Q: The target is elongation factor 1-beta from Halobacteria: MAITDTDTEQTTTTVTAVLAVRIPDSAGDDLATDAECRLGRIEGVRAVTIDGLRDLEPRFTATLVTVAVTIESGAAVEDLREGLSDAVCVDTVDRLVANG

The starting nanobody, numbered sequentially, is: QVQLQESGGGLVQAGGSLRLSCAASGNTSSIYATGWYRQAPGKERELVASIKSDGSTKYADSVKGRFTISRDNAKNTVYLQMNSLKPEDTAVYYCAAYAMRRLPGGYRPFTLSIYWGQGTQVTVSS

A model of the two together, with the target as the first chain:
Amino acid sequence: MAITDTDTEQTTTTVTAVLAVRIPDSAGDDLATDAECRLGRIEGVRAVTIDGLRDLEPRFTATLVTVAVTIESGAAVEDLREGLSDAVCVDTVDRLVANG
Amino acid sequence: QVQLQESGGGLVQAGGSLRLSCAASGNTSSIYATGWYRQAPGKERELVASIKSDGSTKYADSVKGRFTISRDNAKNTVYLQMNSLKPEDTAVYYCAAYAMRRLPGGYRPFTLSIYWGQGTQVTVSS
């Protein structure tokens, strides 16, 4: 009997949100790729997909990139909200909604 | 690709005015925001002013009330009007364009790139 990863994904919660992400000016050429990488390191995030750009605001030493995202997480929604809100790279967490 | 050409720098007396221009060419419809930055010798490059495609603007505290950023869409040119100039405004001024391009059918629906001009020197004498 083989153990498959399919059972793990069935327990994963899909969450959508609008996140303002701080990208330092020394970052690479693609700010969206940088944002995805930073978000992927956050506790509770198993996978992140950036669905669209909502805003971009140049700042003094960083650029604030506001993105719509889909997050796959095994954490409860409130634990994920806390993890996102505590992340240094995340300025704001809006419209965080579990899908299903 | 976006190419940026700055102009309008020079030497001016304290209290004087200059207008910098940032003319964009290439895929200018992809530009989401344009910023003016400056860098004085021995200092970090800092944002001075920015303007987004929706017309909204932002300014560094040190220049509020003295500098105005504006855009002429017909000419694909962003301006920085600098009034009441002070010696501490002396720096190389750079424009930067933030370009967003959609990517059909890919994992990521867009790219977000920064393009820089070559810089123009502003020197304010006391």

A: Every structure and outcome here comes from a model's predictions, not from an experiment.

Q: With isoleucine in place of the binder's Ala33 and leucine in place of Met100, is it predicted to attach better?

A: Yes, it attaches better. In CDR1, Ala33 only grazes the target's Leu56, whereas isoleucine rests against Leu56 and Pro58. In CDR3, Leu100 meets the target's Leu53 more fully than methionine does. Some neighbouring contacts lapse, but filling out this nonpolar surface probably compensates. Neither change can be credited alone, and both enter the parent sequence.

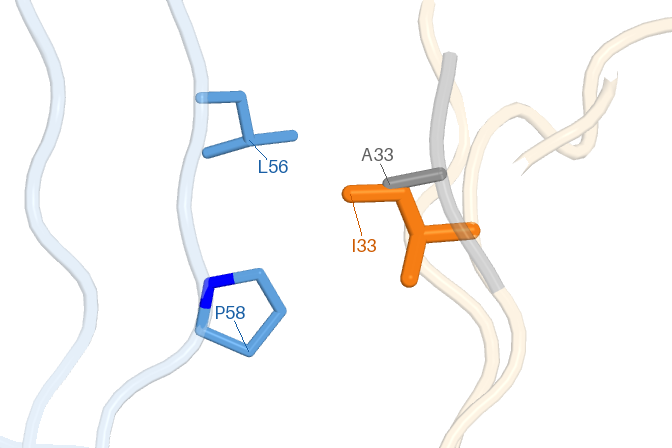
Isoleucine in place of Ala33 beside Leu56 and Pro58, with the old side chain gray, the new one orange and target residues blue. In every panel, a dashed line is a polar contact in that particular model; the discussion ignores those that don't recur across predictions.

Q: Is phenylalanine in place of the binder's Tyr98, in CDR3, a predicted upgrade over the parent sequence?

A: Yes, it's an upgrade, and it is carried forward. The ring gives up its hydrogen bond to the target's Thr63, still lies against Leu56, Pro58 and Thr63, and now reaches Leu31. This mostly greasy site seems to prefer a ring without a hydroxyl.

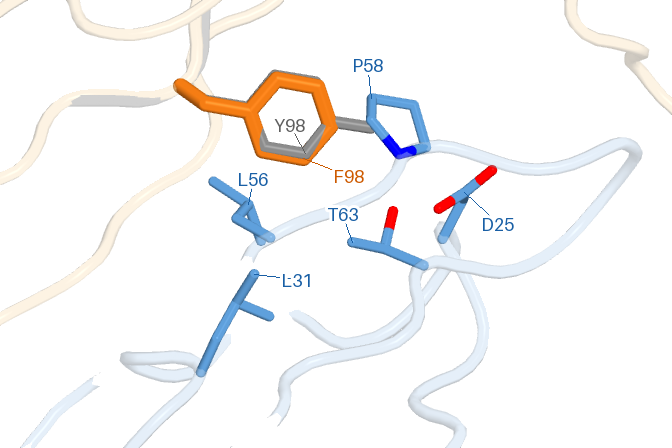
Phenylalanine in place of Tyr98, with target Leu31, Leu56, Pro58 and Thr63.

Q: Is predicted binding worse with proline in place of the binder's Leu112, also in CDR3?

A: Yes, far worse, and no reliable pose emerges. Leucine nestles among the target's Leu31, Leu56 and Val65, while its backbone hydrogen-bonds to Asp30 and Leu31. Proline lacks both leucine's reach and a backbone NH, so it probably disturbs both kinds of contact.

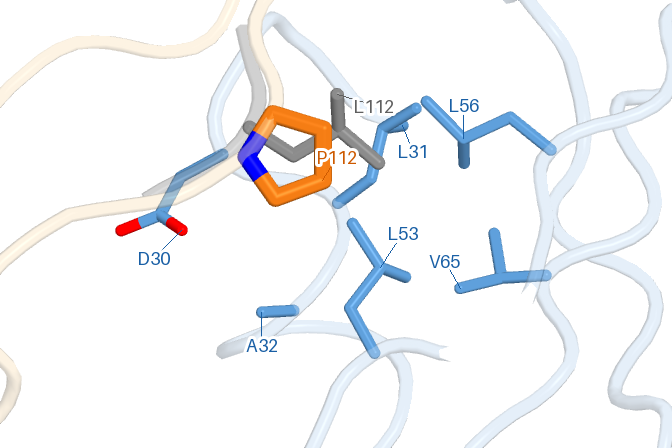
Proline in place of Leu112, with target Asp30, Leu31, Leu56 and Val65.

Q: Should the binder attach better with aspartate in place of its Lys58, in CDR2?

A: No, it is predicted to attach about as before, so lysine stays. A salt bridge with the target's Glu57 gives way to neighbouring negative charges, while the binder's Tyr107 gains a hydrogen bond to Glu36. The bridge apparently contributes little.

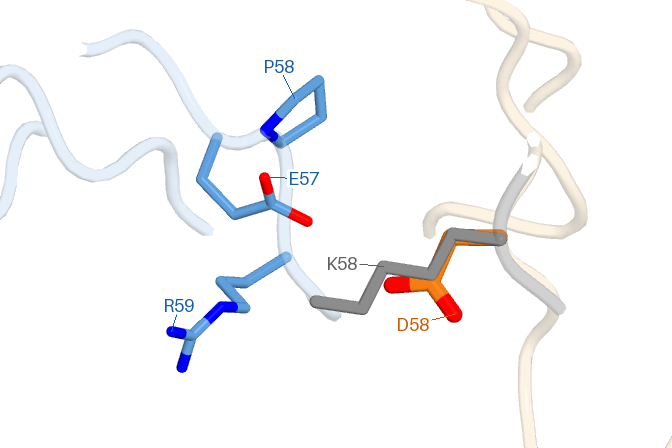
Aspartate in place of Lys58, with target Glu57, Pro58 and Arg59.

Q: Is arginine in place of the binder's Phe110, in CDR3, an upgrade?

A: No, it's a large predicted downgrade, with no trustworthy placement. Phenylalanine sits between the target's helix, at Ala32, and its strand residues Ile50, Gly52 and Leu53. A flexible, charged side chain is probably a poor substitute on that nonpolar patch.

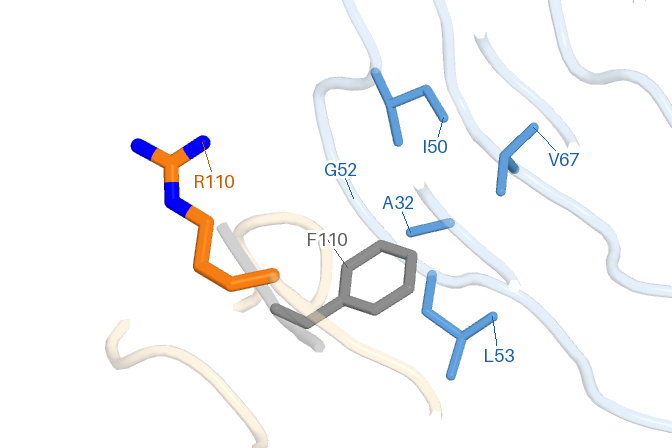
Arginine in place of Phe110, laid onto the parent sequence's pose, with target Ala32, Ile50, Gly52 and Leu53.

Q: Does the binder fare worse with leucine in place of its Ile33 and arginine in place of Leu112?

A: Yes, predicted binding is far worse, and the pose is uncertain. Ile33 normally covers the target's Leu56 and Pro58, and Leu112 occupies a hydrophobic site. Putting a charge there is the likelier problem, though the changes are not separated.

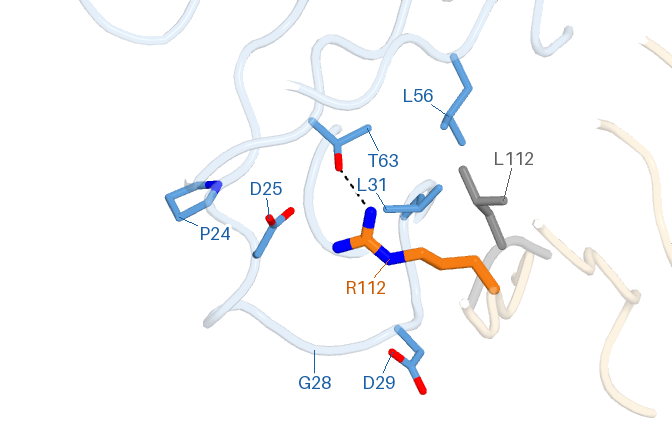
Arginine in place of Leu112, with target Asp25, Asp29, Leu31 and Leu56.

Q: Does attachment improve with arginine in place of the binder's Phe110 and glutamine in place of Ile114?

A: No, it is predicted to attach far less well, without a dependable pose. Ile114, in CDR3, ordinarily leans on the target's Leu31. Arg110 is already very damaging alone, so this candidate says little about glutamine.

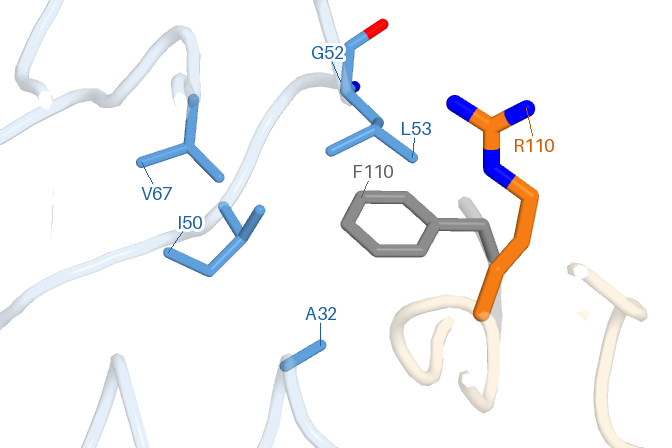
Arginine in place of Phe110, with target Ala32, Ile50, Gly52 and Leu53.

Q: Is tyrosine in place of the binder's Leu112 an upgrade?

A: No, the prediction is a steep downgrade. Tyrosine keeps the backbone bond to the target's Leu31 and touches Leu31, Leu53 and Leu56, but loses Val65 and the bond to Asp30. The binder's Thr111 gains contacts, while Leu100 and Pro109 lose theirs. The larger ring may push the loop out of position.

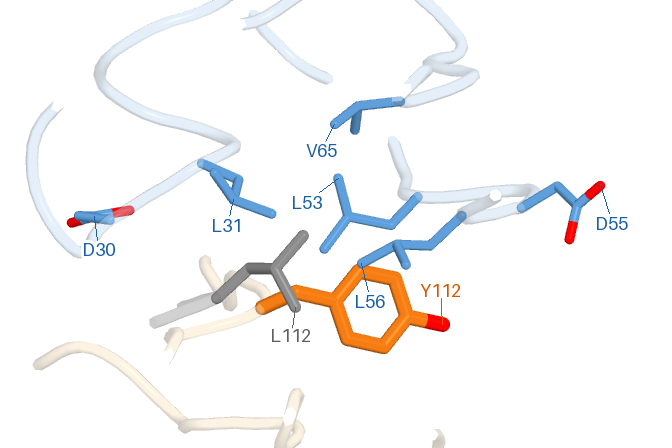
Tyrosine in place of Leu112, with target Asp30, Leu31, Leu53, Leu56 and Val65.

Q: Is binding worse with lysine in place of the binder's Leu112?

A: Yes, far worse in the prediction, which finds no convincing pose. Although the target's acidic Asp30 is nearby, leucine's side chain lies among Leu31, Leu56 and Val65, where burying a charge is probably costly.

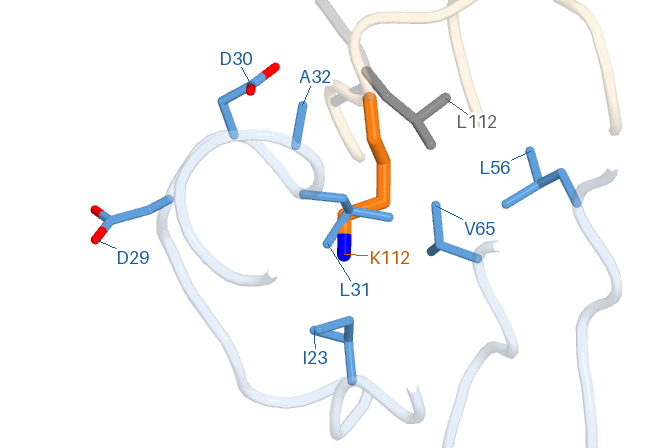
Lysine in place of Leu112, laid onto the parent sequence's pose, with target Asp30, Leu31, Leu56 and Val65.

Q: Does the binder attach better with glutamate in place of its Phe98 and lysine in place of Ser113?

A: No, predicted attachment is much weaker. Glutamate hydrogen-bonds to the target's Thr63, but abandons Leu31, Leu56 and Pro58 and approaches the similarly charged Asp25. Lys113, in CDR3, only skims Asp29 and Asp30, much as serine skims Asp30. Losing the ring is the likelier cause.

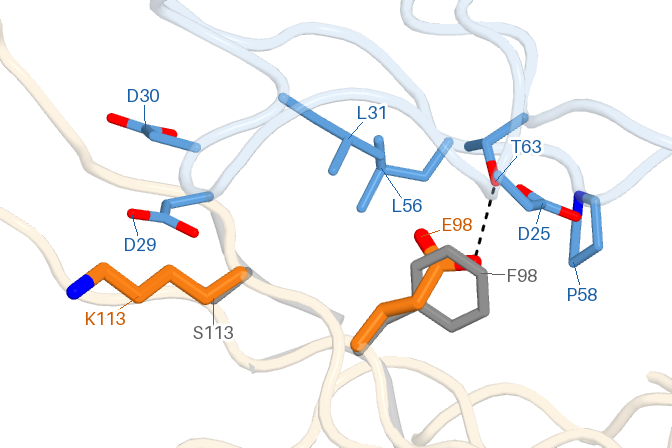
Glutamate in place of Phe98 and lysine in place of Ser113, with target Asp25, Asp29, Asp30 and Thr63.

Q: Is a candidate with histidine in place of the binder's Pro109 and valine in place of Leu112 an upgrade?

A: No, it's a major predicted downgrade. Proline, in CDR3, rests on the target's Ile50 and Asp51, whereas histidine finds no lasting contact. Valine keeps the backbone bonds and touches Leu31 and Leu56, but falls short of Val65. Either change could be responsible.

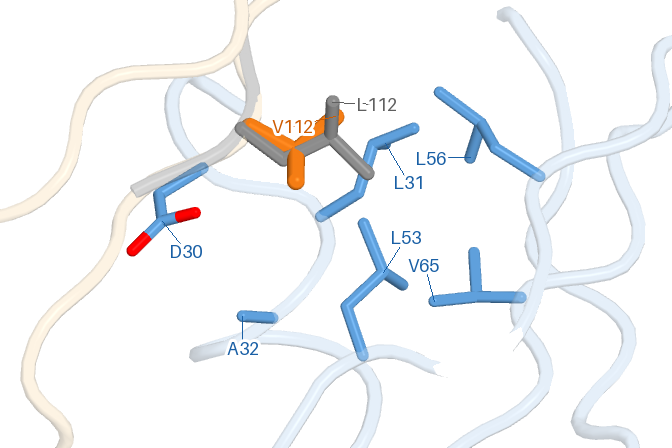
Valine in place of Leu112, with target Asp30, Leu31, Leu56 and Val65.

Q: Is binding worse with asparagine in place of the binder's Arg108, in CDR3?

A: Yes, it is predicted to be much worse. Arginine forms salt bridges with the target's Asp30 and Glu36, hydrogen-bonds to Thr33 and lies against Ala32. Short, neutral asparagine merely brushes Thr33 and Glu36, suggesting that this acidic stretch needs reach and positive charge.

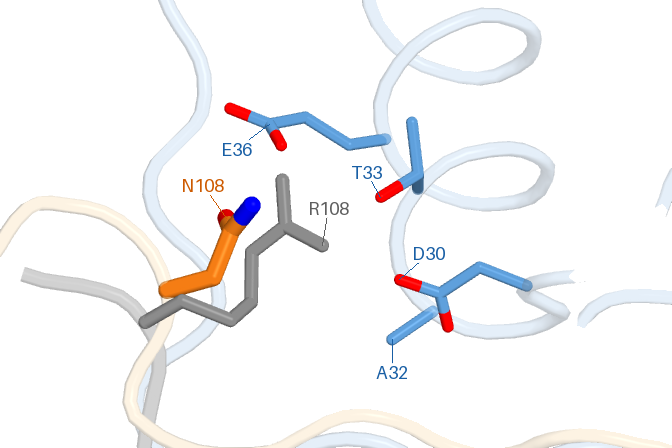
Asparagine in place of Arg108, with target Asp30, Ala32, Thr33 and Glu36.

Q: Does histidine in place of the binder's Phe98 improve attachment?

A: No, it is predicted to attach less well. The smaller, polar ring hydrogen-bonds to the target's Thr63 and still meets Leu56, but loses Leu31 and Pro58. Nonpolar coverage again seems worth more than that bond.

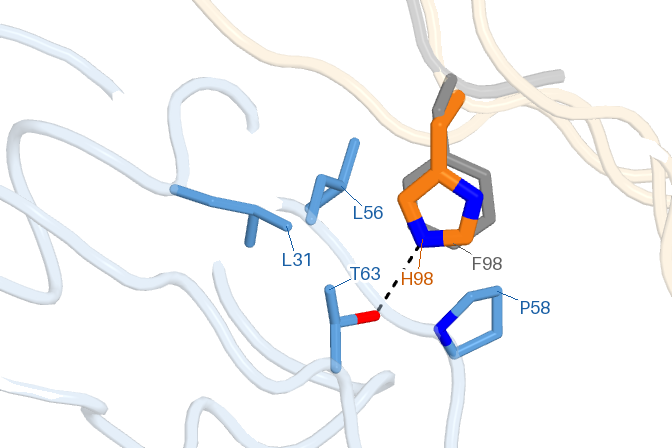
Histidine in place of Phe98, with target Leu31, Leu56, Pro58 and Thr63.

Q: Is it an upgrade to put phenylalanine in place of the binder's Tyr32 and leucine in place of Ile114?

A: No, it's a predicted downgrade. In CDR1, either ring contacts the target's Leu56. Leu114, however, leaves Leu31 and only grazes Asp25 and Asp29. Isoleucine's shape may fit better, though the paired changes leave that open.

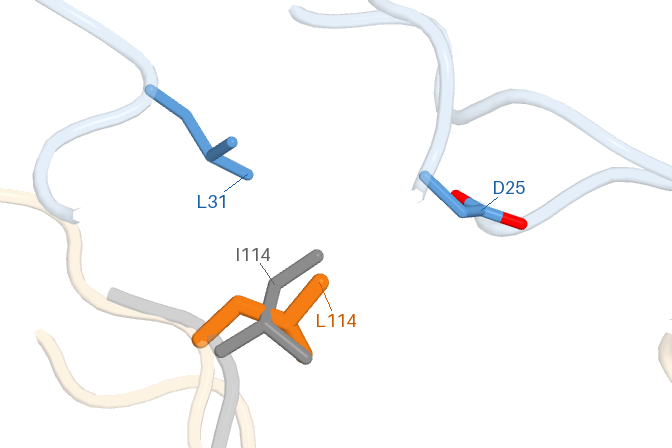
Leucine in place of Ile114, with target Asp25 and Leu31.

Q: Is binding worse with tyrosine in place of the binder's Phe98 and isoleucine in place of Arg102?

A: Yes, predicted binding is worse. Tyrosine regains the bond to the target's Thr63 and loses Leu31, reversing the earlier favorable change. Arg102, in CDR3, hardly meets Leu53, and isoleucine has no stable contact. Tyrosine could account for the decline.

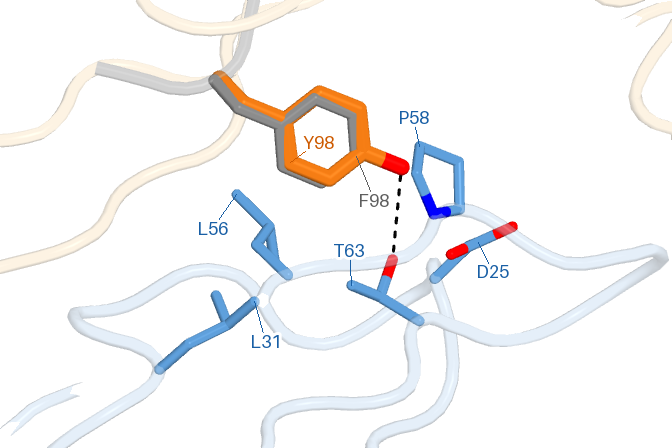
Tyrosine in place of Phe98, with target Leu31, Leu56, Pro58 and Thr63.

Q: Does the binder attach better with alanine in place of its Pro109 and threonine in place of Ile114?

A: No, it is expected to attach far less well. Alanine keeps only a faint touch on the target's Ile50 and Asp51, as does threonine on Leu31. Both thin the nonpolar contact, and losing proline may also loosen the loop, but their shares are unknown.

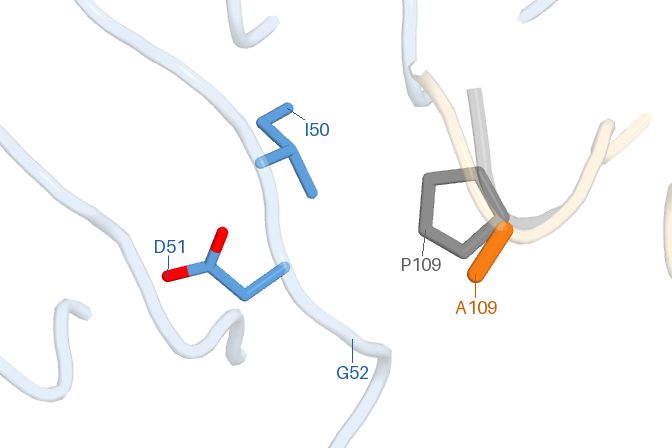
Alanine in place of Pro109, with target Ile50, Asp51 and Gly52.

Q: Is threonine in place of the binder's Phe98, with asparagine in place of Leu112, an upgrade?

A: No, it's a large predicted downgrade, and the binder sits differently. Threonine retains only the target's Leu56, and asparagine has no steady partner. Removing both hydrophobic anchors around Leu31 probably undoes the original fit.

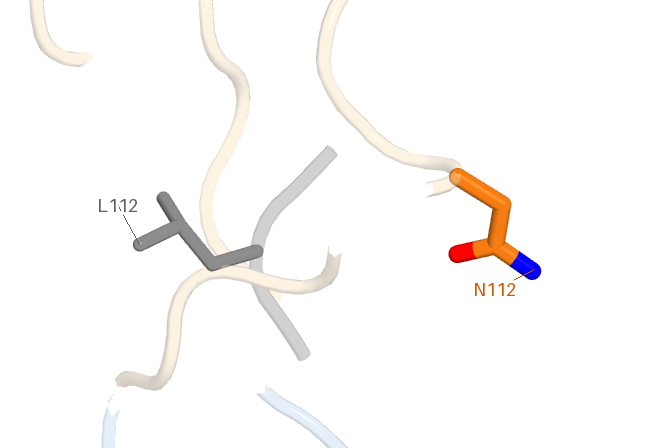
Asparagine in place of Leu112, with the old binder laid onto the new pose and no target residue close enough to draw.

Q: Is binding worse with isoleucine in place of the binder's Tyr32 and lysine in place of Ser113?

A: No, it is predicted to bind better, and both changes join the parent sequence. Isoleucine keeps the contact with the target's Leu56. Where serine barely reaches Asp30, lysine lies against Asp29 and Asp30, plausibly suiting their negative charge, though no salt bridge appears. The binder's Leu112 also trades Val65 for Leu53. Neither change earns sole credit.

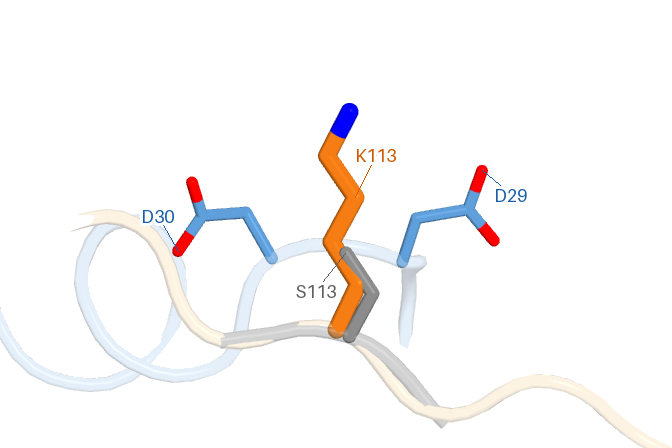
Lysine in place of Ser113, with target Asp29 and Asp30.

Q: Does attachment improve with alanine in place of the binder's Phe110 and glutamine in place of Leu112?

A: No, predicted attachment is far weaker, with no credible pose. Alanine removes the ring covering the target's Ala32, Ile50, Gly52 and Leu53, and glutamine brings a polar group to leucine's site among Leu31, Leu53 and Leu56. Both probably hurt.

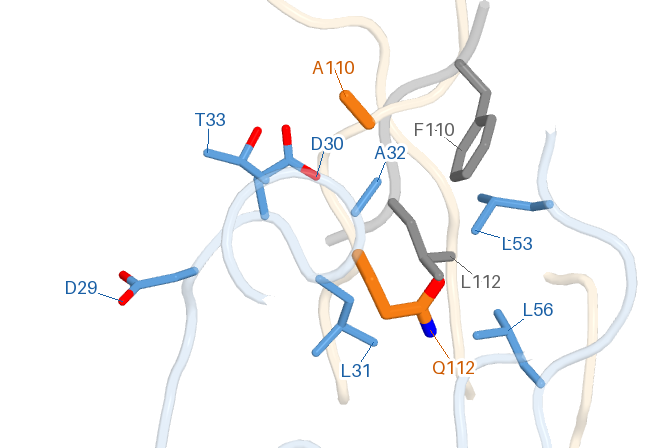
Glutamine in place of Leu112 and alanine in place of Phe110, with target Leu31, Ala32, Leu53 and Leu56.

Q: Which design is best overall?

A: The one carrying Ile32, Ile33, Phe98, Leu100 and Lys113. It is predicted to bind far better than the start, with a confidently modelled interface.

Its sequence is: QVQLQESGGGLVQAGGSLRLSCAASGNTSSIIITGWYRQAPGKERELVASIKSDGSTKYADSVKGRFTISRDNAKNTVYLQMNSLKPEDTAVYYCAAFALRRLPGGYRPFTLKIYWGQGTQVTVSS

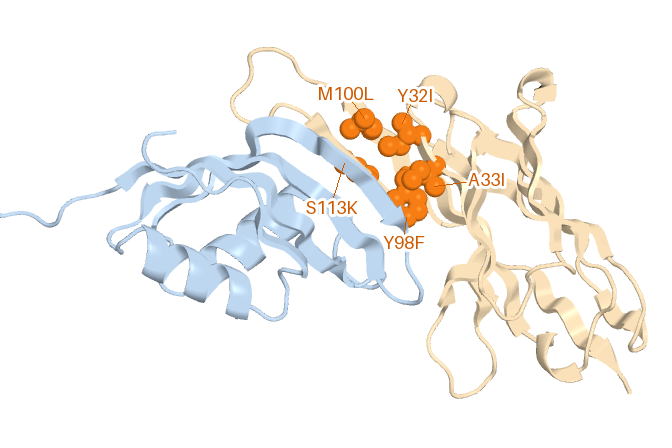
The final complex, with the target pale blue, the binder pale orange and side chains that differ from the start as orange spheres.

Q: What does this target want from a binder?

A: The predictions favor well-fitted nonpolar side chains over the target's Leu31, Ile50, Leu53, Leu56 and Pro58, supplied mostly by CDR3. The binder's Leu112 appears especially particular, since every candidate replacing it fares far worse. Phe110 covers the patch between helix and strand, and phenylalanine is preferred at position 98. Ile32, Ile33, Leu100, Pro109 and Ile114 extend the packing, though their support comes only from combined changes.

Positive charge is favored beside that surface, with the binder's Arg108 facing the target's Glu36 and perhaps Lys113 facing Asp29 and Asp30, while the charge at binder position 58 seems to matter little. The predictions argue against charges at binder positions 98, 110 and 112, proline or a bulky ring at 112, a short neutral residue at 108, and trading hydrophobic coverage for a hydrogen bond to the target's Thr63.